The target was a response regulator from Xanthomonas.

Target sequence: GVRVQLVDDDQDSREAVMQFLMLAGAQVQAAGSVDAAEHCLANAHFDVLVSDIAMPLRDGYDLIRTVRSGGADLPRHIPAVALTAYVREEDRDRAVVAGFDAHMGKPVEPPGLVDLIERLILPTRAVRAAVE

Starting antibody Fv, with the heavy and light chains each numbered sequentially: VH: QVQLVQSGAEVKKPGASVKVSCKASGYTFANNLVNWVRQAPGQGLEWMGWILPAFSYANYAQKVQGRVTMTADTSTSTAYMDLRSLRSDDTAVYYCARGPFGFRYEKKREMDVWGQGTTVTVSS VL: DIVMTQTPLSLSVTPGQPASISCKSSQSLLFSGGYTALYWYLQKPGQPPQLLIYEVSNRDSGVPDRFSGSGSGTDFTLKISRVEAEDVGIYYCMQYLNYLSTFGQGTKVEIK

Predicted starting complex, target first:
Amino acid sequence: GVRVQLVDDDQDSREAVMQFLMLAGAQVQAAGSVDAAEHCLANAHFDVLVSDIAMPLRDGYDLIRTVRSGGADLPRHIPAVALTAYVREEDRDRAVVAGFDAHMGKPVEPPGLVDLIERLILPTRAVRAAVE
Amino acid sequence: QVQLVQSGAEVKKPGASVKVSCKASGYTFANNLVNWVRQAPGQGLEWMGWILPAFSYANYAQKVQGRVTMTADTSTSTAYMDLRSLRSDDTAVYYCARGPFGFRYEKKREMDVWGQGTTVTVSS
Amino acid sequence: DIVMTQTPLSLSVTPGQPASISCKSSQSLLFSGGYTALYWYLQKPGQPPQLLIYEVSNRDSGVPDRFSGSGSGTDFTLKISRVEAEDVGIYYCMQYLNYLSTFGQGTKVEIK
Repeated sequence: GVRVQLVDDDQDSREAVMQFLMLAGAQVQAAGSVDAAEHCLANAHFDVLVSDIAMPLRDGYDLIRTVRSGGADLPRHIPAVALTAYVREEDRDRAVVAGFDAHMGKPVEPPGLVDLIERLILPTRAVRAAVE
Repeated sequence: QVQLVQSGAEVKKPGASVKVSCKASGYTFANNLVNWVRQAPGQGLEWMGWILPAFSYANYAQKVQGRVTMTADTSTSTAYMDLRSLRSDDTAVYYCARGPFGFRYEKKREMDVWGQGTTVTVSS
Repeated sequence: DIVMTQTPLSLSVTPGQPASISCKSSQSLLFSGGYTALYWYLQKPGQPPQLLIYEVSNRDSGVPDRFSGSGSGTDFTLKISRVEAEDVGIYYCMQYLNYLSTFGQGTKVEIK
């Protein structure tokens, strides 16, 4: 199945998104903070990162910048989706500049998230399956 | 034996509403979509939307948006389609049909099991 | 919405002769990773629709091998190599690219 790193500091939102992705057939590792997410990303393989932007202390922009730098064994090129309360053009531009490949407004619409993940990972999934 | 069994025929007046039920058996109801498709007399098939029962999440065709509500009761494995503000051109046979939910990079069937249909007649 | 256009809308076929139905979509149905969300259904008189072909060319269980599907992108074809009396009905193509379905107008197949 698709391996997802989910990052969201709000427990109810995190649980709802995790349950939905699992229903769609994903294996989900959920993290409640940027620090926890960086630890998970450094110690396991994931096909996609799905991260909230607005988080206390360190936010989703901090997370993706660190990931894209490739430090501490982080997966520099992981496909990444930003979850944001706002979908204005300027919010999209900030997410792309920070290093996200796509963004989605909250509340998350389940079919839209599944579709977005599929479009981001299909080439990577096919290559991974062939190597294995 | 996967089955979808629908409620009986309805006769309604313009402006009323109708609620059609679709009871599922033989598969995991909560994890699969229930599609609703209608067919006016002598016309083709028109997709109306689907519901994902586990999350009570529905997705509607634009043409019926605002007039339709799709719901599901996972404890009875029953989906419902409620169409409001009925017009004469809503006269049709209404079908439910299951579909898979999830990532689509494996070859998958769609709407492989259909209910028997429910005739709804709207006449003044 | 993705518009699905079938041609012809009606066929009258001598038993044992081939039939061919075209379905064209208003945009490519090719999905990343090589999937194509195109399906064929048969509605026999007085019955609900039944699945014939899934994802362009795969026959559903129990569908005779005289039925075959082909095509890519926006152009798809259903072929019946030898039409039999039980094949009478209305054939529909359907797309399911973005979790939103649309059907073609239908092609009525009759004997003679």

All structures and binding effects described here were predicted from computer-generated models, not measured.

## Round 1: heavy Y105D

With heavy Y105D, predicted affinity was essentially unchanged. Heavy Tyr105, in CDR-H3, had rested against target Val2 and Leu122. Aspartate gave up that hydrophobic contact and formed a salt bridge with target Arg125, while heavy Ala54 picked up target Leu23. The gains may have roughly offset the loss. The substitution was not kept.

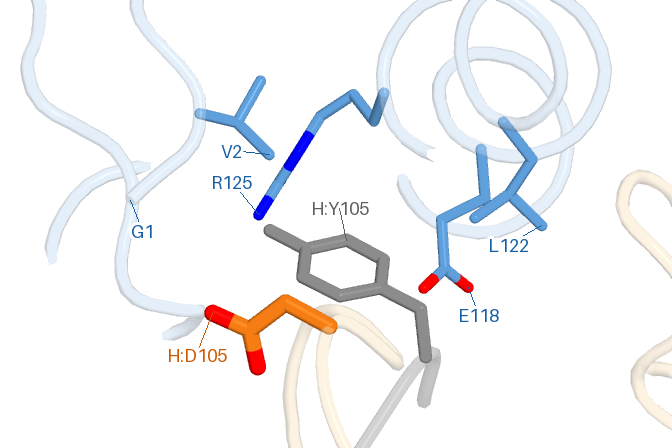
Heavy Y105D near target Val2, Leu122 and Arg125, with the old side chain in gray, the new one in orange and target residues in blue. These views use one predicted model apiece and draw its polar contacts as dashes; a bond that most other predictions lack is treated as absent in the text.

## Round 2: heavy F101I + light G33N

Predicted affinity fell sharply with heavy F101I + light G33N. In the parent sequence, heavy Phe101 of CDR-H3 lay against Leu23 and Ala24 on a target helix, and light Gly33 of CDR-L1 only grazed target Leu122. The variant could not be placed reliably on the target, so its contacts were unknown. Losing the broad aromatic ring or the flexible glycine could each have been responsible.

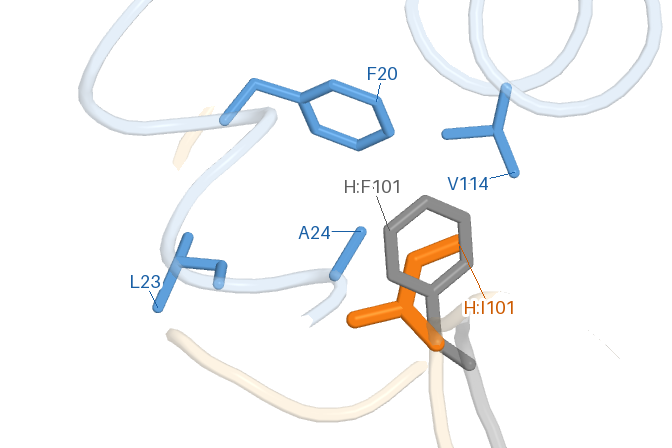
Heavy F101I with target Phe20, Leu23, Ala24 and Val114.

## Round 3: heavy Y57R + light F31N

Heavy Y57R + light F31N caused a large fall in predicted affinity. Heavy Tyr57, in CDR-H2, had covered target Glu109, Pro110 and Pro111, while light Phe31, in CDR-L1, had leaned on target Glu118, Arg119 and Leu122. No dependable binding arrangement emerged for the variant. Aromatic rings stack well against proline, which arginine may have failed to reproduce, but the two effects could not be separated.

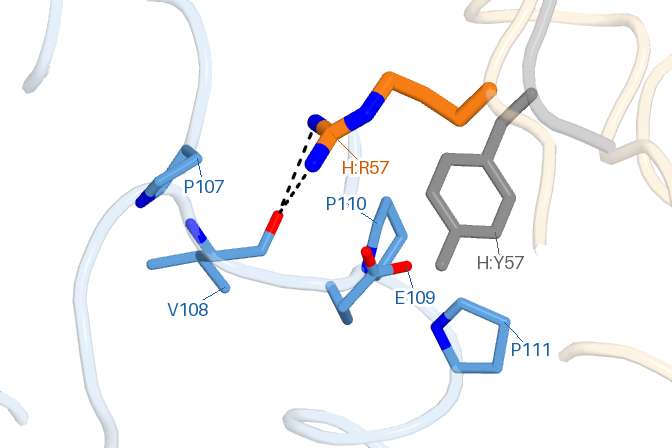
Heavy Y57R beside target Glu109, Pro110 and Pro111.

## Round 4: heavy G102L + light L97Y

For heavy G102L + light L97Y, predicted affinity dropped steeply. Heavy Gly102 had made only glancing contact with target Ala24, Val114 and Glu118, and leucine settled against Ala24. Light Leu97, in CDR-L3, had no consistent partner, and tyrosine merely brushed target Arg119. Meanwhile, heavy Leu52 and Phe101 both lost target Leu23. The added bulk at one or both sites may have pushed existing hydrophobic contacts apart.

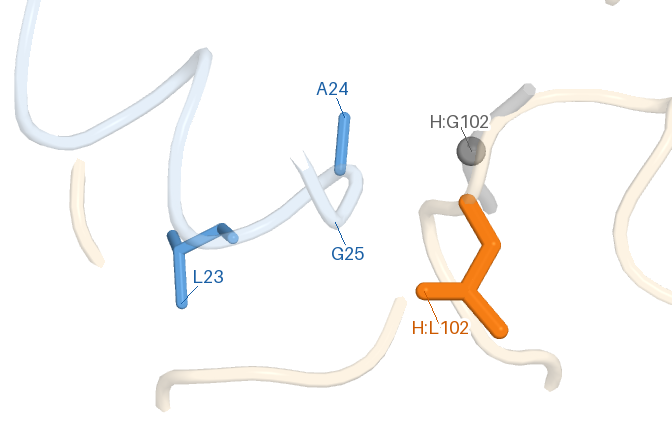
Heavy G102L next to target Leu23, Ala24 and Gly25.

## Round 5: heavy R104H

Heavy R104H lowered predicted affinity. Heavy Arg104, in CDR-H3, had formed salt bridges with target Asp115 and Glu118 and a backbone hydrogen bond to Glu118. Histidine kept that hydrogen bond and added one to target Arg125, but the salt bridges disappeared, as did the contact between heavy Tyr105 and target Val2. Heavy Lys108 paired with target Glu118 and light Tyr99 reached target Asp115, evidently without compensating. A shorter, mostly neutral side chain seemed less suited to this acidic stretch of helix.

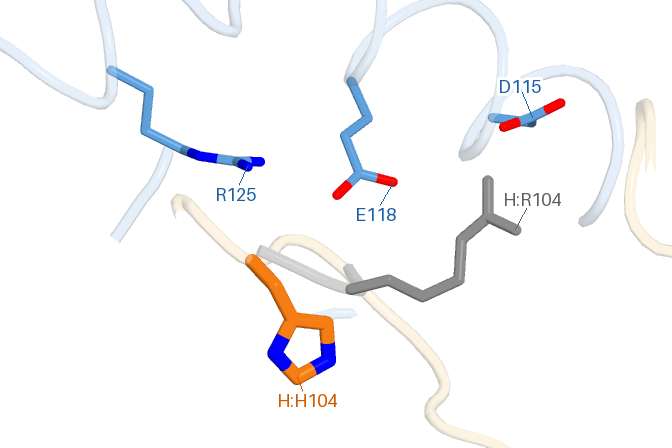
Heavy R104H among target Asp115, Glu118 and Arg125.

## Round 6: light F31E

Predicted affinity held about level with light F31E. Unlike the phenylalanine, which had touched target Glu118, Arg119 and Leu122, glutamate found no lasting partner. Heavy Arg104 also lost its salt bridges to target Asp115 and Glu118, while heavy Phe103 gained target Leu21. The contacts did not readily explain so little change, but the result suggested that neither light Phe31 nor those salt bridges were essential. The parent sequence stayed as it was.

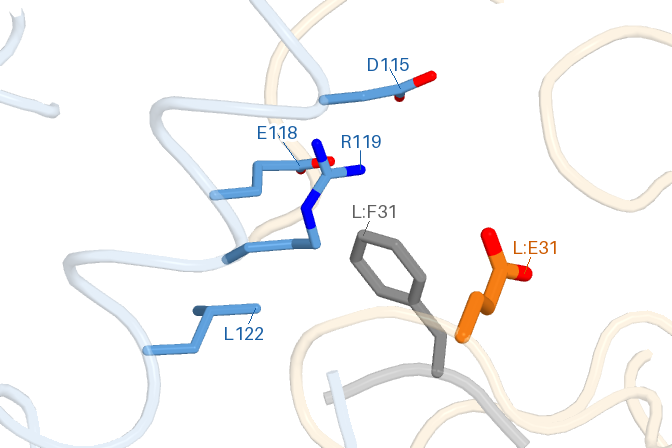
Light F31E with target Asp115, Glu118, Arg119 and Leu122.

## Round 7: heavy F101S + light N98D

The combination heavy F101S + light N98D sent predicted affinity far below that of the parent sequence. Heavy Phe101 had covered target Leu23 and Ala24, and light Asn98, in CDR-L3, had hydrogen-bonded to target Arg119. The modelled complex was too uncertain to show what replaced these contacts. Aspartate can in principle pair with arginine, whereas serine offers little to a hydrophobic surface. That made the heavy substitution the likelier cause, though it was not tested alone.

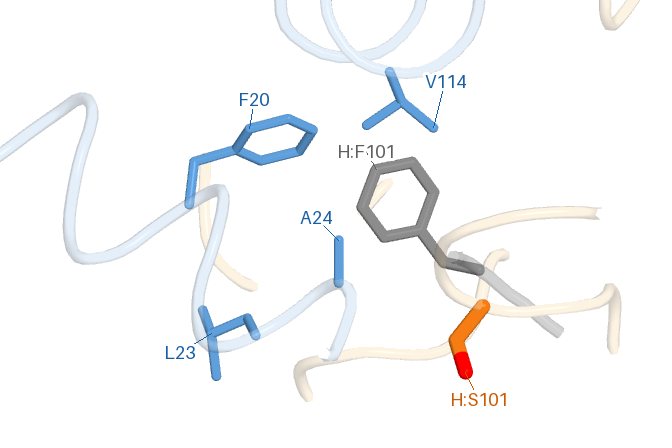
Heavy F101S facing target Phe20, Leu23, Ala24 and Val114.

## Round 8: heavy F101L + heavy Y105E

A large fall in predicted affinity followed heavy F101L + heavy Y105E. The pair removed the aromatic rings that had met target Leu23 and Ala24 on one side and Val2 and Leu122 on the other, and the variant had no trustworthy docked structure. Since an acidic residue at heavy 105 had been tolerated in round 1, suspicion fell mainly on heavy 101. Even hydrophobic leucine may have lacked the shape needed there.

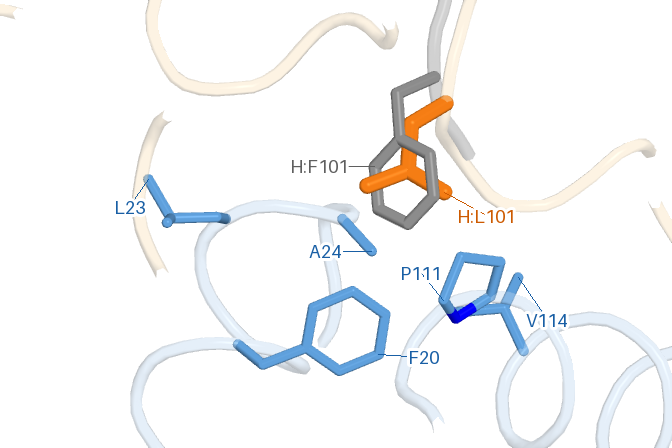
Heavy F101L near target Phe20, Leu23, Ala24, Pro111 and Val114.

## Round 9: heavy Y57N + light S32T

With heavy Y57N + light S32T, predicted affinity fell a long way. Heavy Tyr57 had spanned target Glu109, Pro110 and Pro111, but asparagine reached only Pro110. Light Ser32 had sat against target Leu122, whereas threonine just skimmed Arg119. Heavy Leu52 also lost target Leu23.

New contacts appeared from heavy Phe101 to target Val114 and from heavy Tyr105 to target Arg125, along with a hydrogen bond from light Tyr99 to the backbone of target Gly112. These apparently did not make up the loss. As in round 3, the result fitted a need for a ring over the prolines without isolating it.

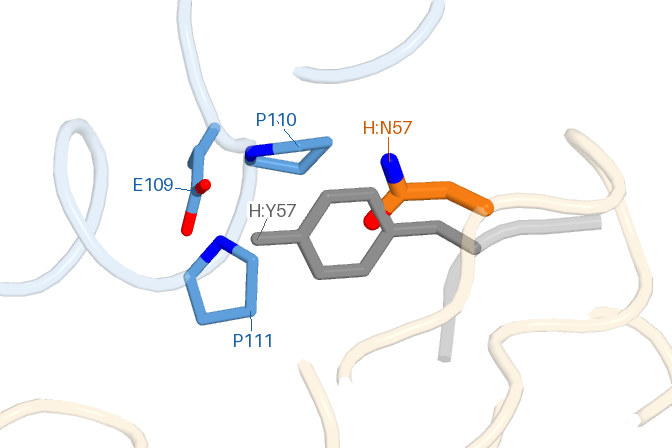
Heavy Y57N alongside target Glu109, Pro110 and Pro111.

## Round 10: heavy Y105F + light F31H

Predicted affinity rose with heavy Y105F + light F31H. Heavy Phe105 kept the tyrosine's contacts with target Val2 and Leu122 and added Ile121 and Arg125. Light His31 stayed against target Arg119, let go of Glu118 and Leu122, and hydrogen-bonded to Asp115. The antibody settled into a different position, in which heavy Lys107 reached target Ala129, light Ser32 left target Leu122, and heavy Arg104 lost both salt bridges.

Removing the hydroxyl may have let the heavy-chain ring sit more snugly among hydrophobic residues, while histidine offered a polar partner to a charged surface. Neither could be credited alone, and both were carried into the new parent sequence.

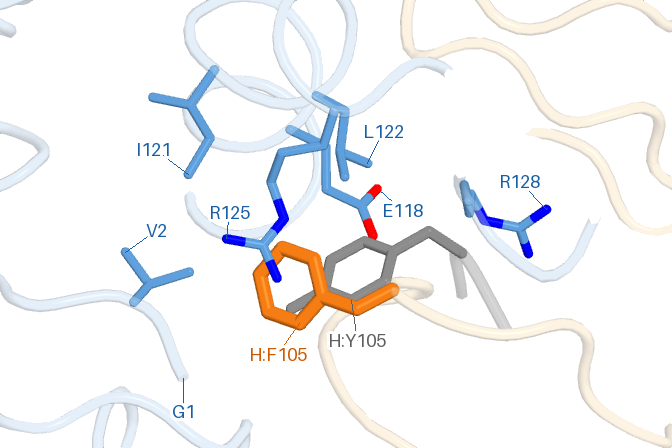
Heavy Y105F among target Val2, Ile121, Leu122 and Arg125.

## Round 11: light Y99R

Light Y99R brought a fall in predicted affinity. Light Tyr99, in CDR-L3, had rested on target Pro111. Arginine instead formed salt bridges with target Asp115 and Glu118, and heavy Lys107 lost target Ala129. Exposed charge pairs must compete with water, and here they seemed to be worth less than a ring against proline. Tyrosine was retained.

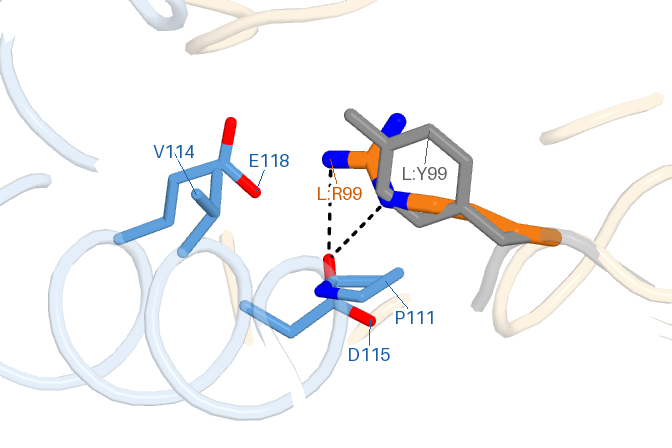
Heavy Y99R's light-chain site is not shown here.

## Round 12: heavy R104L

Predicted affinity plunged with heavy R104L. In the parent sequence, heavy Arg104 made backbone hydrogen bonds to target Glu118 and Arg128, and leucine preserved only the one to Glu118. Heavy Phe105 gained contact and a backbone hydrogen bond with target Glu118, while heavy Lys107 again lost target Ala129.

The salt bridges were already absent, so their loss could not explain the fall. Taken with round 5, this suggested that the long, charged arginine suited the polar surroundings and helped hold CDR-H3 in shape.

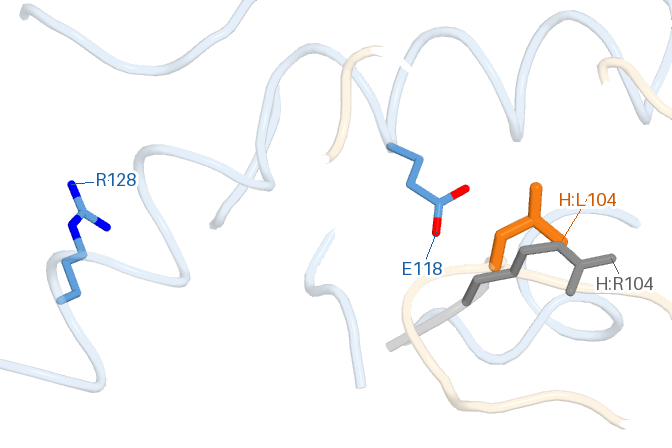
Heavy R104L with target Glu118 and Arg128.

## Round 13: heavy F101I + light S32Y

Heavy F101I + light S32Y cut predicted affinity severely. In the parent sequence, heavy Phe101 bridged two target helices through Leu23, Ala24, Pro110 and Val114, whereas isoleucine touched only Leu23. Light Ser32 had hydrogen-bonded to target Arg119, and tyrosine instead lay against Glu118 and Arg119.

The antibody moved, and although heavy Phe105 gained target Glu118, heavy Lys107 lost target Ala129. Heavy Phe103 lost both its contact with target Ala26 and its main-chain hydrogen bond with Ala24. Isoleucine was probably too small to span the helices, though the bulky tyrosine may also have contributed.

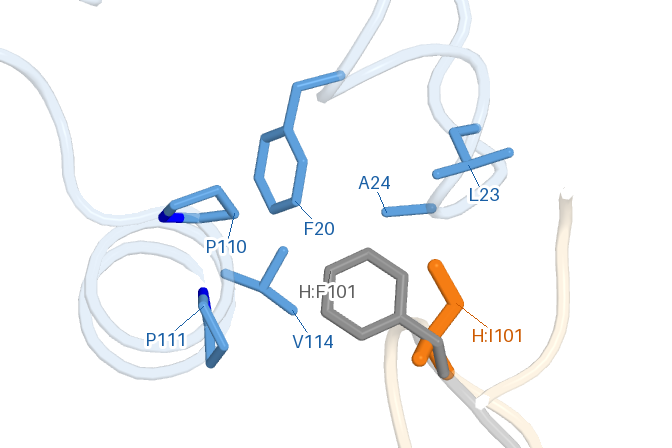
Heavy F101I amid target Phe20, Leu23, Ala24, Pro110 and Val114.

## Round 14: light G34V

Light G34V raised predicted affinity. Light Gly34, in CDR-L1, had only faint contact with target Arg128. Valine nestled against both Arg128 and Leu122, with no contacts lost elsewhere. Its compact hydrophobic side chain probably filled space between the end of the target helix and the loop that followed. The substitution joined the parent sequence.

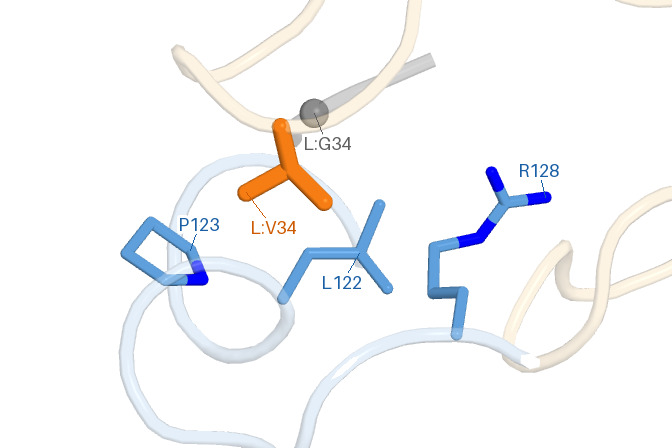
Light G34V beside target Leu122, Pro123 and Arg128.

## Round 15: heavy F55V + heavy E106D

There was no appreciable change in predicted affinity with heavy F55V + heavy E106D. Heavy Phe55, in CDR-H2, had touched target Gln19, Phe20 and Leu23, and valine kept all but Phe20. Heavy Asp106 reproduced the glutamate's backbone hydrogen bond to target Arg128 and its contact with Val131. Both sites appeared to tolerate smaller side chains of similar character, at least together. The pair was not adopted.

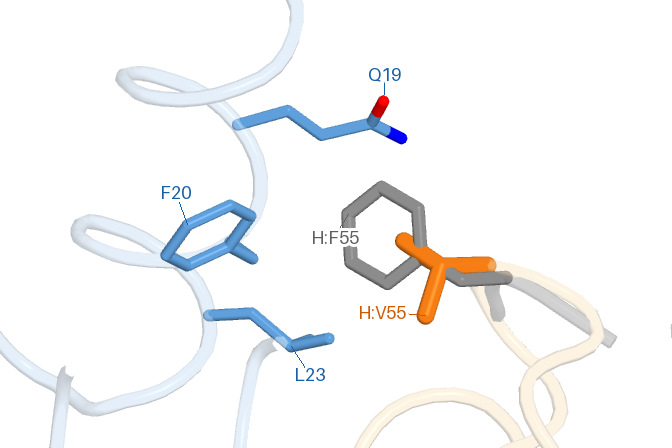
Heavy F55V next to target Gln19, Phe20 and Leu23.

## The resulting design

The best design came from round 14 and carried heavy Y105F + light F31H + light G34V. Its predicted affinity was far above that of the starting antibody, and its interface was modelled with confidence.

Final sequence: VH: QVQLVQSGAEVKKPGASVKVSCKASGYTFANNLVNWVRQAPGQGLEWMGWILPAFSYANYAQKVQGRVTMTADTSTSTAYMDLRSLRSDDTAVYYCARGPFGFRFEKKREMDVWGQGTTVTVSS VL: DIVMTQTPLSLSVTPGQPASISCKSSQSLLHSGVYTALYWYLQKPGQPPQLLIYEVSNRDSGVPDRFSGSGSGTDFTLKISRVEAEDVGIYYCMQYLNYLSTFGQGTKVEIK

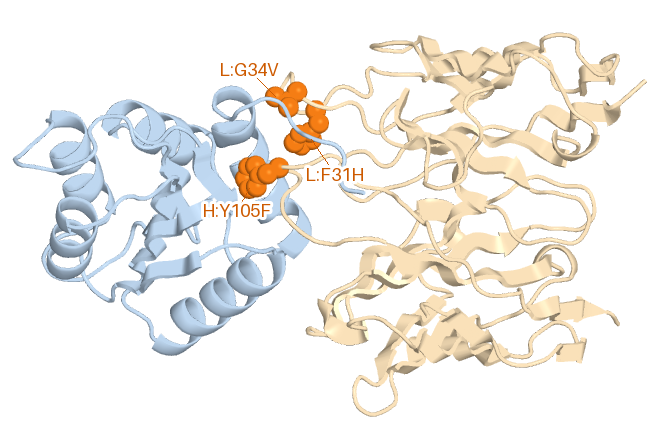
The whole final complex, with the target in pale blue, the antibody in pale orange and side chains that differ from the start as orange spheres.

## What the predictions favored

The predictions favored an aromatic core in CDR-H3. Heavy Phe101 bridged the target helices bearing Leu23 and Val114, and every variant replacing it fared much worse, although each carried a second substitution. Heavy Phe103, never varied, covered target Val2, Ala24, Ala26, Val114, Ile117 and Glu118 and made a main-chain hydrogen bond with Ala24. Target Pro110 and Pro111 appeared to prefer rings too, supplied by heavy Trp50, heavy Tyr57 and light Tyr99.

The gains came around the helix leading to target Leu122 and the loop beyond it. Phenylalanine at heavy 105, against target Val2, Ile121 and Leu122, was favored together with histidine at light 31, which bonded to target Asp115. Valine at light 34 helped on its own. Arginine remained the best residue tried at heavy 104, even without salt bridges. In the final model, heavy Glu106, Lys107 and Arg109 and light Tyr35 and Glu55 also engaged the target loop from Arg128 to Val131.

The predictions argued against shrinking heavy Phe101 or Tyr57, replacing heavy Arg104, or adding bulk at heavy 102 and light 97 together. Trading an aromatic contact for salt bridges brought no predicted gain, breaking even at heavy 105 and losing ground at light 99.